# Mutational analysis of a minibinder against a Sphingomonas response regulatory domain-containing protein

Target sequence, possibly one domain of the protein: MVLIVEDQPLHAKLFRDTLNASGFRSVTSATGLEGGLMAARIRPDLILIDVILPDMDGRTLIATLSSDQGADTVPIMAISARQDREMEESCLAAGASSFTAKPVVLAALVREARRLVGVTA

Starting binder, 68 residues: SLYEKLYKKAEKFFKSKKPSLLEKRQFFYNFNYKNGIFSEDNLEEVGDFLAEKDEEIAEAFRKIFLSP

Computed backbone of the complex, before any changes:
Amino acid sequence: MVLIVEDQPLHAKLFRDTLNASGFRSVTSATGLEGGLMAARIRPDLILIDVILPDMDGRTLIATLSSDQGADTVPIMAISARQDREMEESCLAAGASSFTAKPVVLAALVREARRLVGVTA
Amino acid sequence: SLYEKLYKKAEKFFKSKKPSLLEKRQFFYNFNYKNGIFSEDNLEEVGDFLAEKDEEIAEAFRKIFLSP
């Protein structure tokens, strides 16, 4: 199960449909608050988080979710329109397992999702 | 217009490459990321515009954005 936290609904649909066509099951949340509640409810195997969210800094959500996992950490992919080294480093420091710049290359999204959940090609 | 720019770029992309569904999704995602033209409220209008120009392109757009 993949949780996608992305506020642009058409882009969220494209990410979801791309992952689902590749054998994942995925759901979307449009806000950081909804995303956090959904993560607690569904216990996803992978979380995709847009750093720029309408209600909070996505890095705050990353830090919250990565610290709340206890011994069973769920991999988090940070996605950002800002692709500078400082943004990438801050996402990884917050607990992200990887960083993906926008515009997203959809084939690369699938490949990275497979890598993060431990599924071989 | 952005609708005509969309059609001209889609025509070139679809006819020269014969793209897969993933590549078509990538094309429309990239166009909207750069231009911000699509919304939940205008998808039927965009689909209708594309259908007037090329039904194959319109079918792809509708499959990608208007399917469940």

The site on the target spans a helical stretch from P9 to T18, along with loop residues A81 and K102 to V105 and helical L106 and A107. The binder presents its second helix, from L22 to Y33, with further contacts from E40, L43, F65 and S67. Below, target residues are labelled as such, and all others belong to the binder.

All structures and all effects of sequence changes are inferred by computation, not measured. Each candidate is made from and compared with the current lead, initially the starting binder.

## Candidate 1

Y33→F, F38→Y, S39→D and I64→M together bring a large predicted loss in complex formation. Without its hydroxyl, residue 33 in helix 2 keeps target K102 and P103 but loses target H11. The loop mutations at 38 and 39 remain peripheral, while M64 in helix 4 settles against target L14. Elsewhere, the hydrogen bond from N32 to target H11 disappears, as do the contacts of Y29 with target F15 and F65 with target L14. Disruption around the histidine may contribute, but no mutation is isolated.

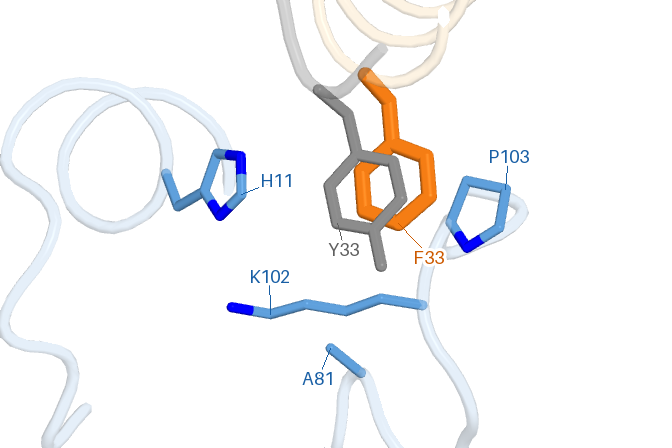
Y33→F beside target H11, A81, K102 and P103, with the old side chain gray, the new one orange and target residues blue. Dashes in these pictures mark polar contacts in a single prediction; the description keeps to bonds found in a majority of the models.

## Candidate 2

Relative to the current lead, L2→V, S39→K, E55→P and E59→K leave the predicted interaction about equally strong. Position 2 in helix 1 and positions 55 and 59 in helix 4 lie off the interface, and K39, like the serine, only grazes target L10. This may explain why added positive charge matters little. The lead is unchanged.

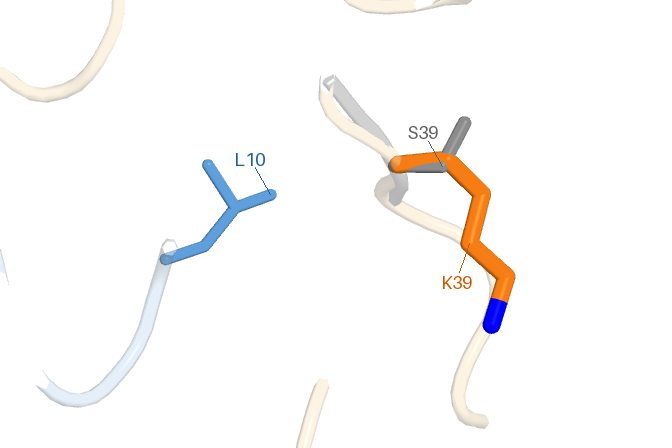
S39→K near target L10.

## Candidate 3

With Y33→L, L43→Y, I64→V and P68→F, predicted binding worsens sharply. The candidate cannot be placed reliably on the target, so its contacts are unknown. The mutations remove the ring lying against target H11, K102 and P103 and enlarge the helix 3 side chain touching target L10. Either could matter, though the changes at peripheral positions 64 and 68 cannot be excluded.

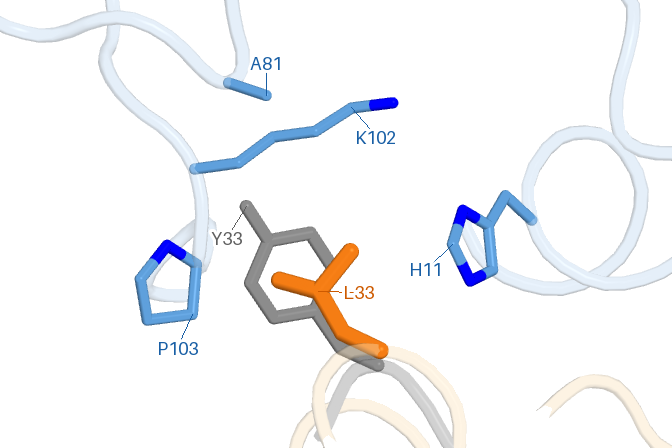
Y33→L with target H11, A81, K102 and P103.

## Candidate 4

S20→N has no appreciable predicted consequence for complex formation. It exchanges small polar residues in a loop, and neither engages the target. The mutation is not retained.

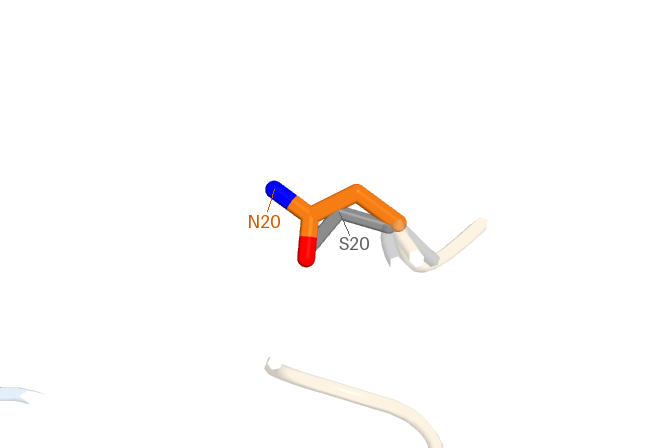
S20→N, with no target residue close enough to draw.

## Candidate 5

Compared with the current lead, N32→L makes the modelled interaction stronger. This helix 2 position gives up its hydrogen bond to target H11, and the leucine makes no persistent target contact. Instead, Y29 now hydrogen-bonds to that histidine and F38 rests against target L10 and H11, although Y29 loses target F15 and F65 loses target L14. The benefit appears indirect: removing the amide may free the histidine for Y29 and let the loop close in. This candidate becomes the current lead.

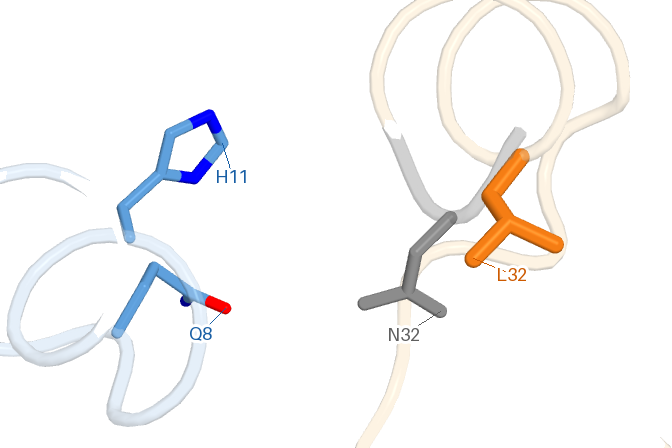
N32→L near target Q8 and H11.

## Candidate 6

For Q26→M, Y29→H, N30→K and E40→S, binding is predicted to worsen greatly, and no dependable bound arrangement emerges. In the lead, Q26 hydrogen-bonds to the backbone of target V104 and L106, while Y29 bridges target H11 and V104. Methionine lacks the amide and histidine has less reach, so both links are plausibly disrupted. The mutations at N30, near target P103, and E40, against target P9, may also contribute.

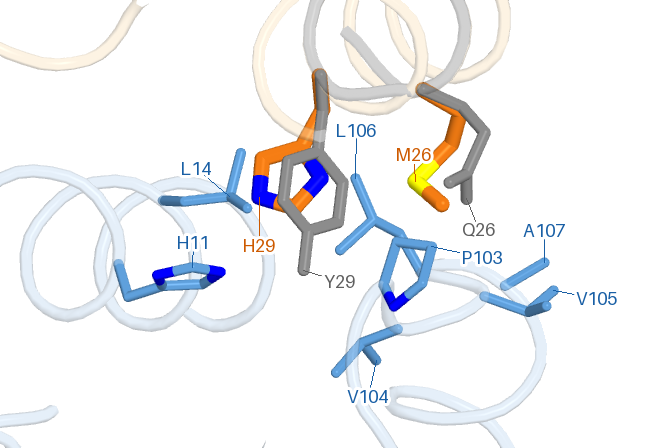
Y29→H and Q26→M laid onto the earlier design's pose, with target H11, L14 and P103 to A107.

## Candidate 7

F38→N brings a predicted loss in complex formation. The phenyl ring covers target L10 and H11, whereas asparagine only brushes target Q8 and L10. E40 also loses target P9, and a new hydrogen bond from S67 to target K13 does not compensate. A small polar group seems poorly suited to covering this patch.

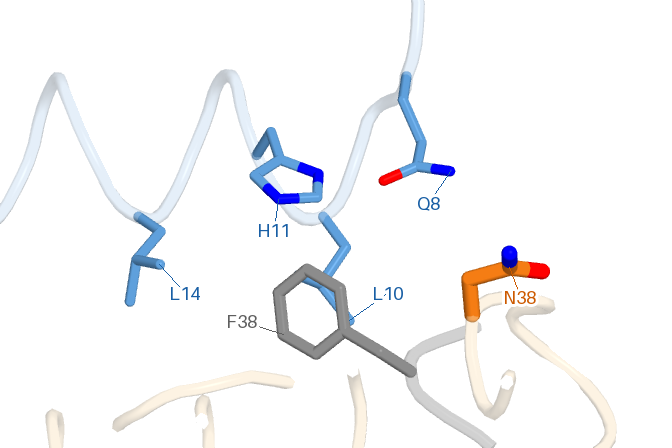
F38→N with target Q8, L10, H11 and L14.

## Candidate 8

Against the current lead, F38→L, L43→I, G47→A and D54→S make the predicted interaction neither clearly stronger nor weaker. L38 preserves contact with target L10 and H11, and I43 with target L10, consistent with one hydrophobic group standing in for another. Positions 47 and 54 stay off the interface. F65 regains target L14 and S67 hydrogen-bonds to target K13, without net benefit, so the lead stands.

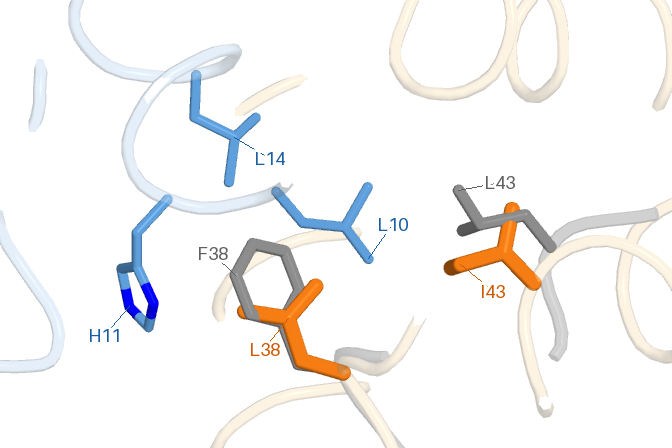
F38→L and L43→I with target L10, H11 and L14.

## Candidate 9

Under K17→Q, predicted binding holds. The mutation removes a charge from helix 1 at a position without lasting target contact. A hydrogen bond appears between the F38 backbone and target Q8, but the lead is not displaced.

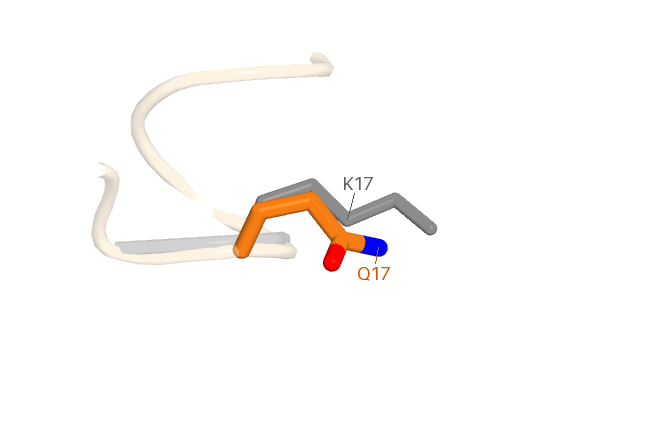
K17→Q, with no target residue within drawing range.

## Candidate 10

The predicted consequence of R25→H for complex formation is a large loss. In helix 2, arginine lies along target L14 and L106 and reaches target D17. Histidine keeps both leucine contacts but not the aspartate. Being shorter and mostly uncharged, it probably forfeits a favorable electrostatic pairing.

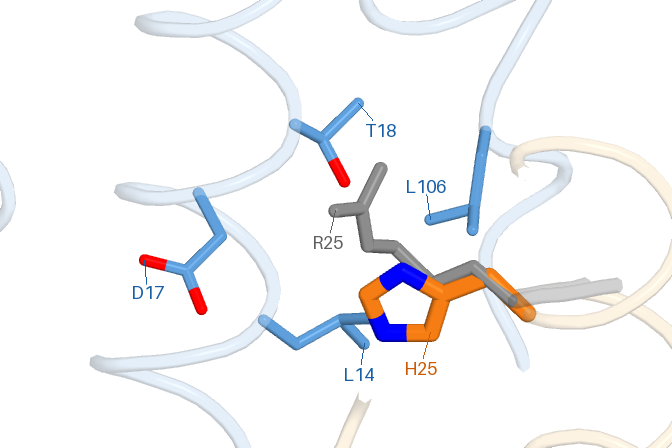
R25→H with target L14, D17, T18 and L106.

## Candidate 11

Relative to the current lead, Y29→F makes the computed interaction far weaker. The ring still meets target H11, L14 and P103, but the hydrogen bonds to target H11 and the target V104 backbone vanish. Packing against target V104 and L106 is lost too, as is the E40 contact with target P9. Since only a hydroxyl is removed, that group appears to tie the two sides of the site together.

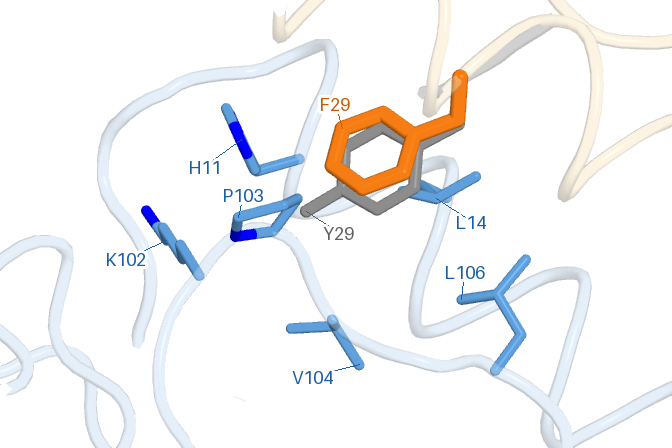
Y29→F with target H11, L14, K102, P103, V104 and L106.

## Candidate 12

With F38→L alone, modelled binding holds. Leucine keeps target L10 but here loses target H11, while F65 regains target L14. Aromaticity therefore seems dispensable at position 38, though the mutation offers no advantage and is not retained.

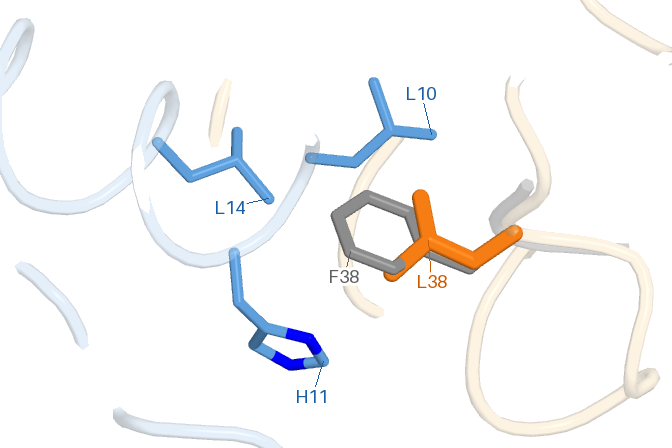
F38→L with target L10, H11 and L14.

## Candidate 13

Y33→N, S39→A, E40→K and I64→L produce a large predicted loss in complex formation. Asparagine loses target K102 and barely reaches target H11 and P103. K40 leaves target P9, A39 makes no contact, and L64 remains marginal. New hydrogen bonds from S67 and the P68 backbone to target K13 do not offset this. Loss of the broad tyrosine surface is plausibly involved, but cannot be separated from the charge reversal at 40 or the other mutations.

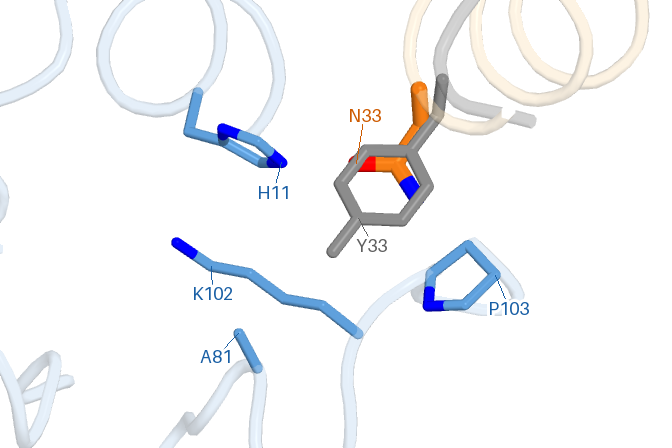
Y33→N with target H11, A81, K102 and P103.

## Candidate 14

Compared with the current lead, A10→I, R25→Y, F38→Y and L43→I make the predicted interaction much weaker. Y25 touches target L14 and D17 but loses target L106 and carries no positive charge. Y38 trades target L10 for Q8, and E40 loses target P9. Both I43 and now L32 touch target L10, while I10 stays off the interface. The result fits a need for arginine at 25 without isolating it.

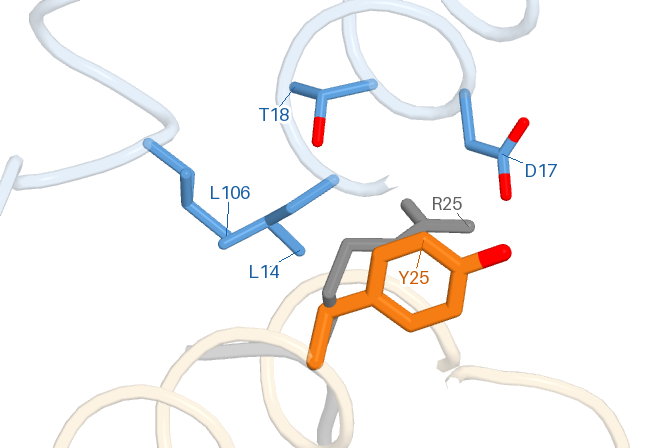
R25→Y with target L14, D17, T18 and L106.

## Candidate 15

For F38→I, predicted binding worsens. Isoleucine contacts target Q8 in place of target L10 and H11, and E40 again loses target P9. Because leucine is tolerated, hydrophobicity alone seems insufficient: branching next to the backbone may keep this side chain from reaching the patch.

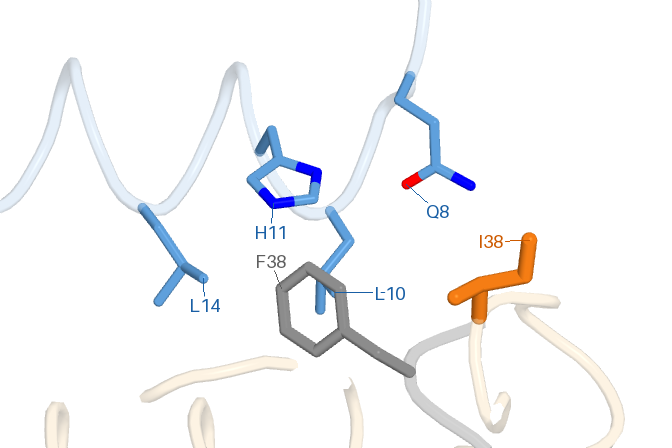
F38→I with target Q8, L10, H11 and L14.

## Candidate 16

Q26→L carries a large predicted cost for complex formation, leaving no trustworthy model of the complex. Glutamine lies against target V105 and L106 while hydrogen-bonding to the backbone of target V104 and L106. Leucine cannot form those bonds, which suggests that this hydrophobic-looking stretch needs a polar partner for its main chain.

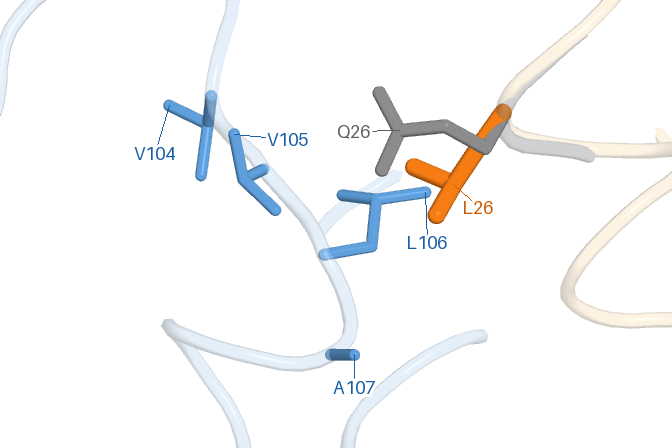
Q26→L laid onto the earlier design's pose, with target V104, V105, L106 and A107.

## Candidate 17

Against the current lead, R25→K, Y33→N, F38→M and L66→F make the expected interaction far weaker. Lysine keeps the charge and the contacts with target L14 and L106, but hydrogen-bonds to target T18 instead of meeting target D17. N33 hydrogen-bonds to target H11 yet abandons target K102 and P103. M38 preserves the phenylalanine's contacts, and F66 in helix 4 skims target K13. The new polar bonds apparently do not replace what is lost, although the cause remains unassigned.

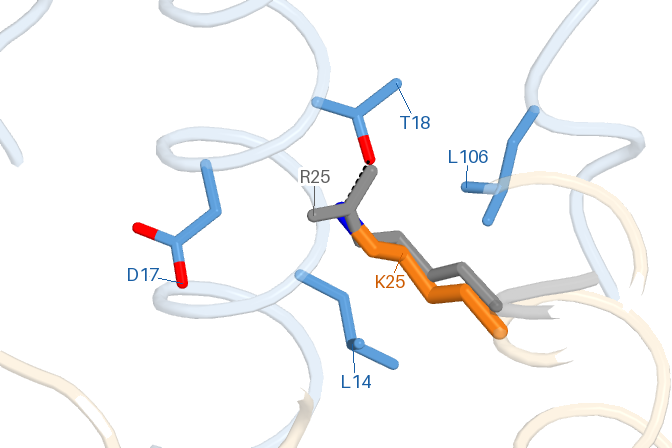
R25→K with target L14, D17, T18 and L106.

## Candidate 18

With S16→T, S39→K, D41→E and L43→I, predicted binding improves, and this candidate becomes the current lead. T16 in helix 1 and E41 in helix 3 lie off the interface, K39 only grazes target L10, and I43 keeps the leucine's contact there. S67 gains a hydrogen bond to target K13, but that bond also occurs in unimproved candidates. The contacts do not explain the gain, and no single mutation can be credited.

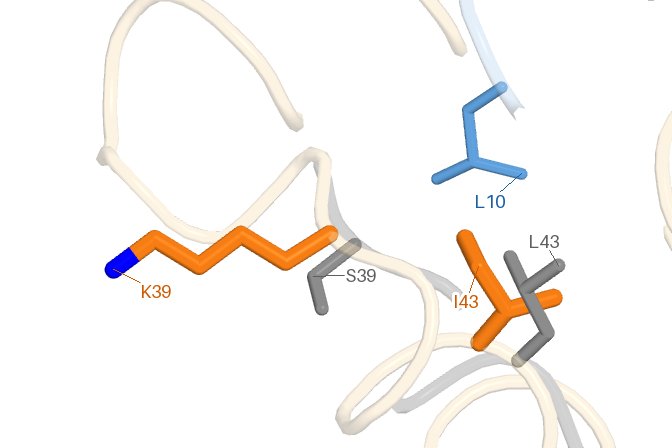
L43→I and S39→K with target L10.

## The final design and the target's preferences

Candidate 18 is the best design overall, with a confidently modelled interface and better predicted binding than the start. It carries N32→L together with S16→T, S39→K, D41→E and L43→I.

Final sequence: SLYEKLYKKAEKFFKTKKPSLLEKRQFFYNFLYKNGIFKEENIEEVGDFLAEKDEEIAEAFRKIFLSP

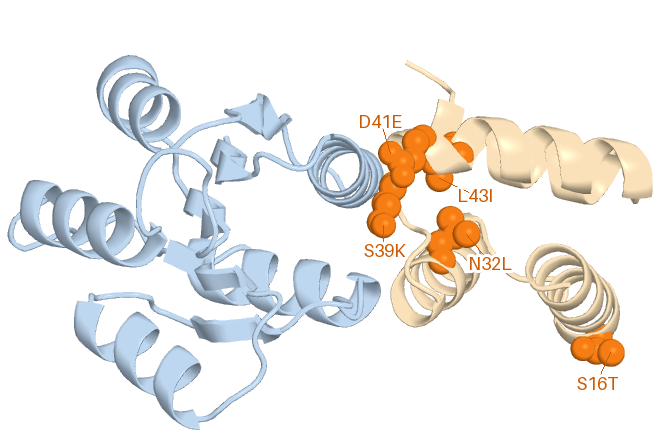
The final complex, with the target pale blue, the binder pale orange and side chains differing from the start shown as orange spheres.

The predictions favor an interface built on helix 2. Single mutations support arginine at 25, spanning target L14, L106 and D17; glutamine at 26, bonding to the target V104 and L106 backbone; and tyrosine at 29, linking target H11 and V104. Tyrosine at 33, against target H11, K102 and P103, also appears preferred, though it is only ever replaced alongside other mutations.

Around this core, the predictions favor leucine over asparagine at 32, phenylalanine or leucine at 38, and leucine or isoleucine at 43 against target L10. They argue against histidine at 25, removing the hydrogen-bonding groups at 26 or 29, and asparagine or isoleucine at 38. Extra peripheral hydrogen bonds are not predicted to rescue a disrupted core.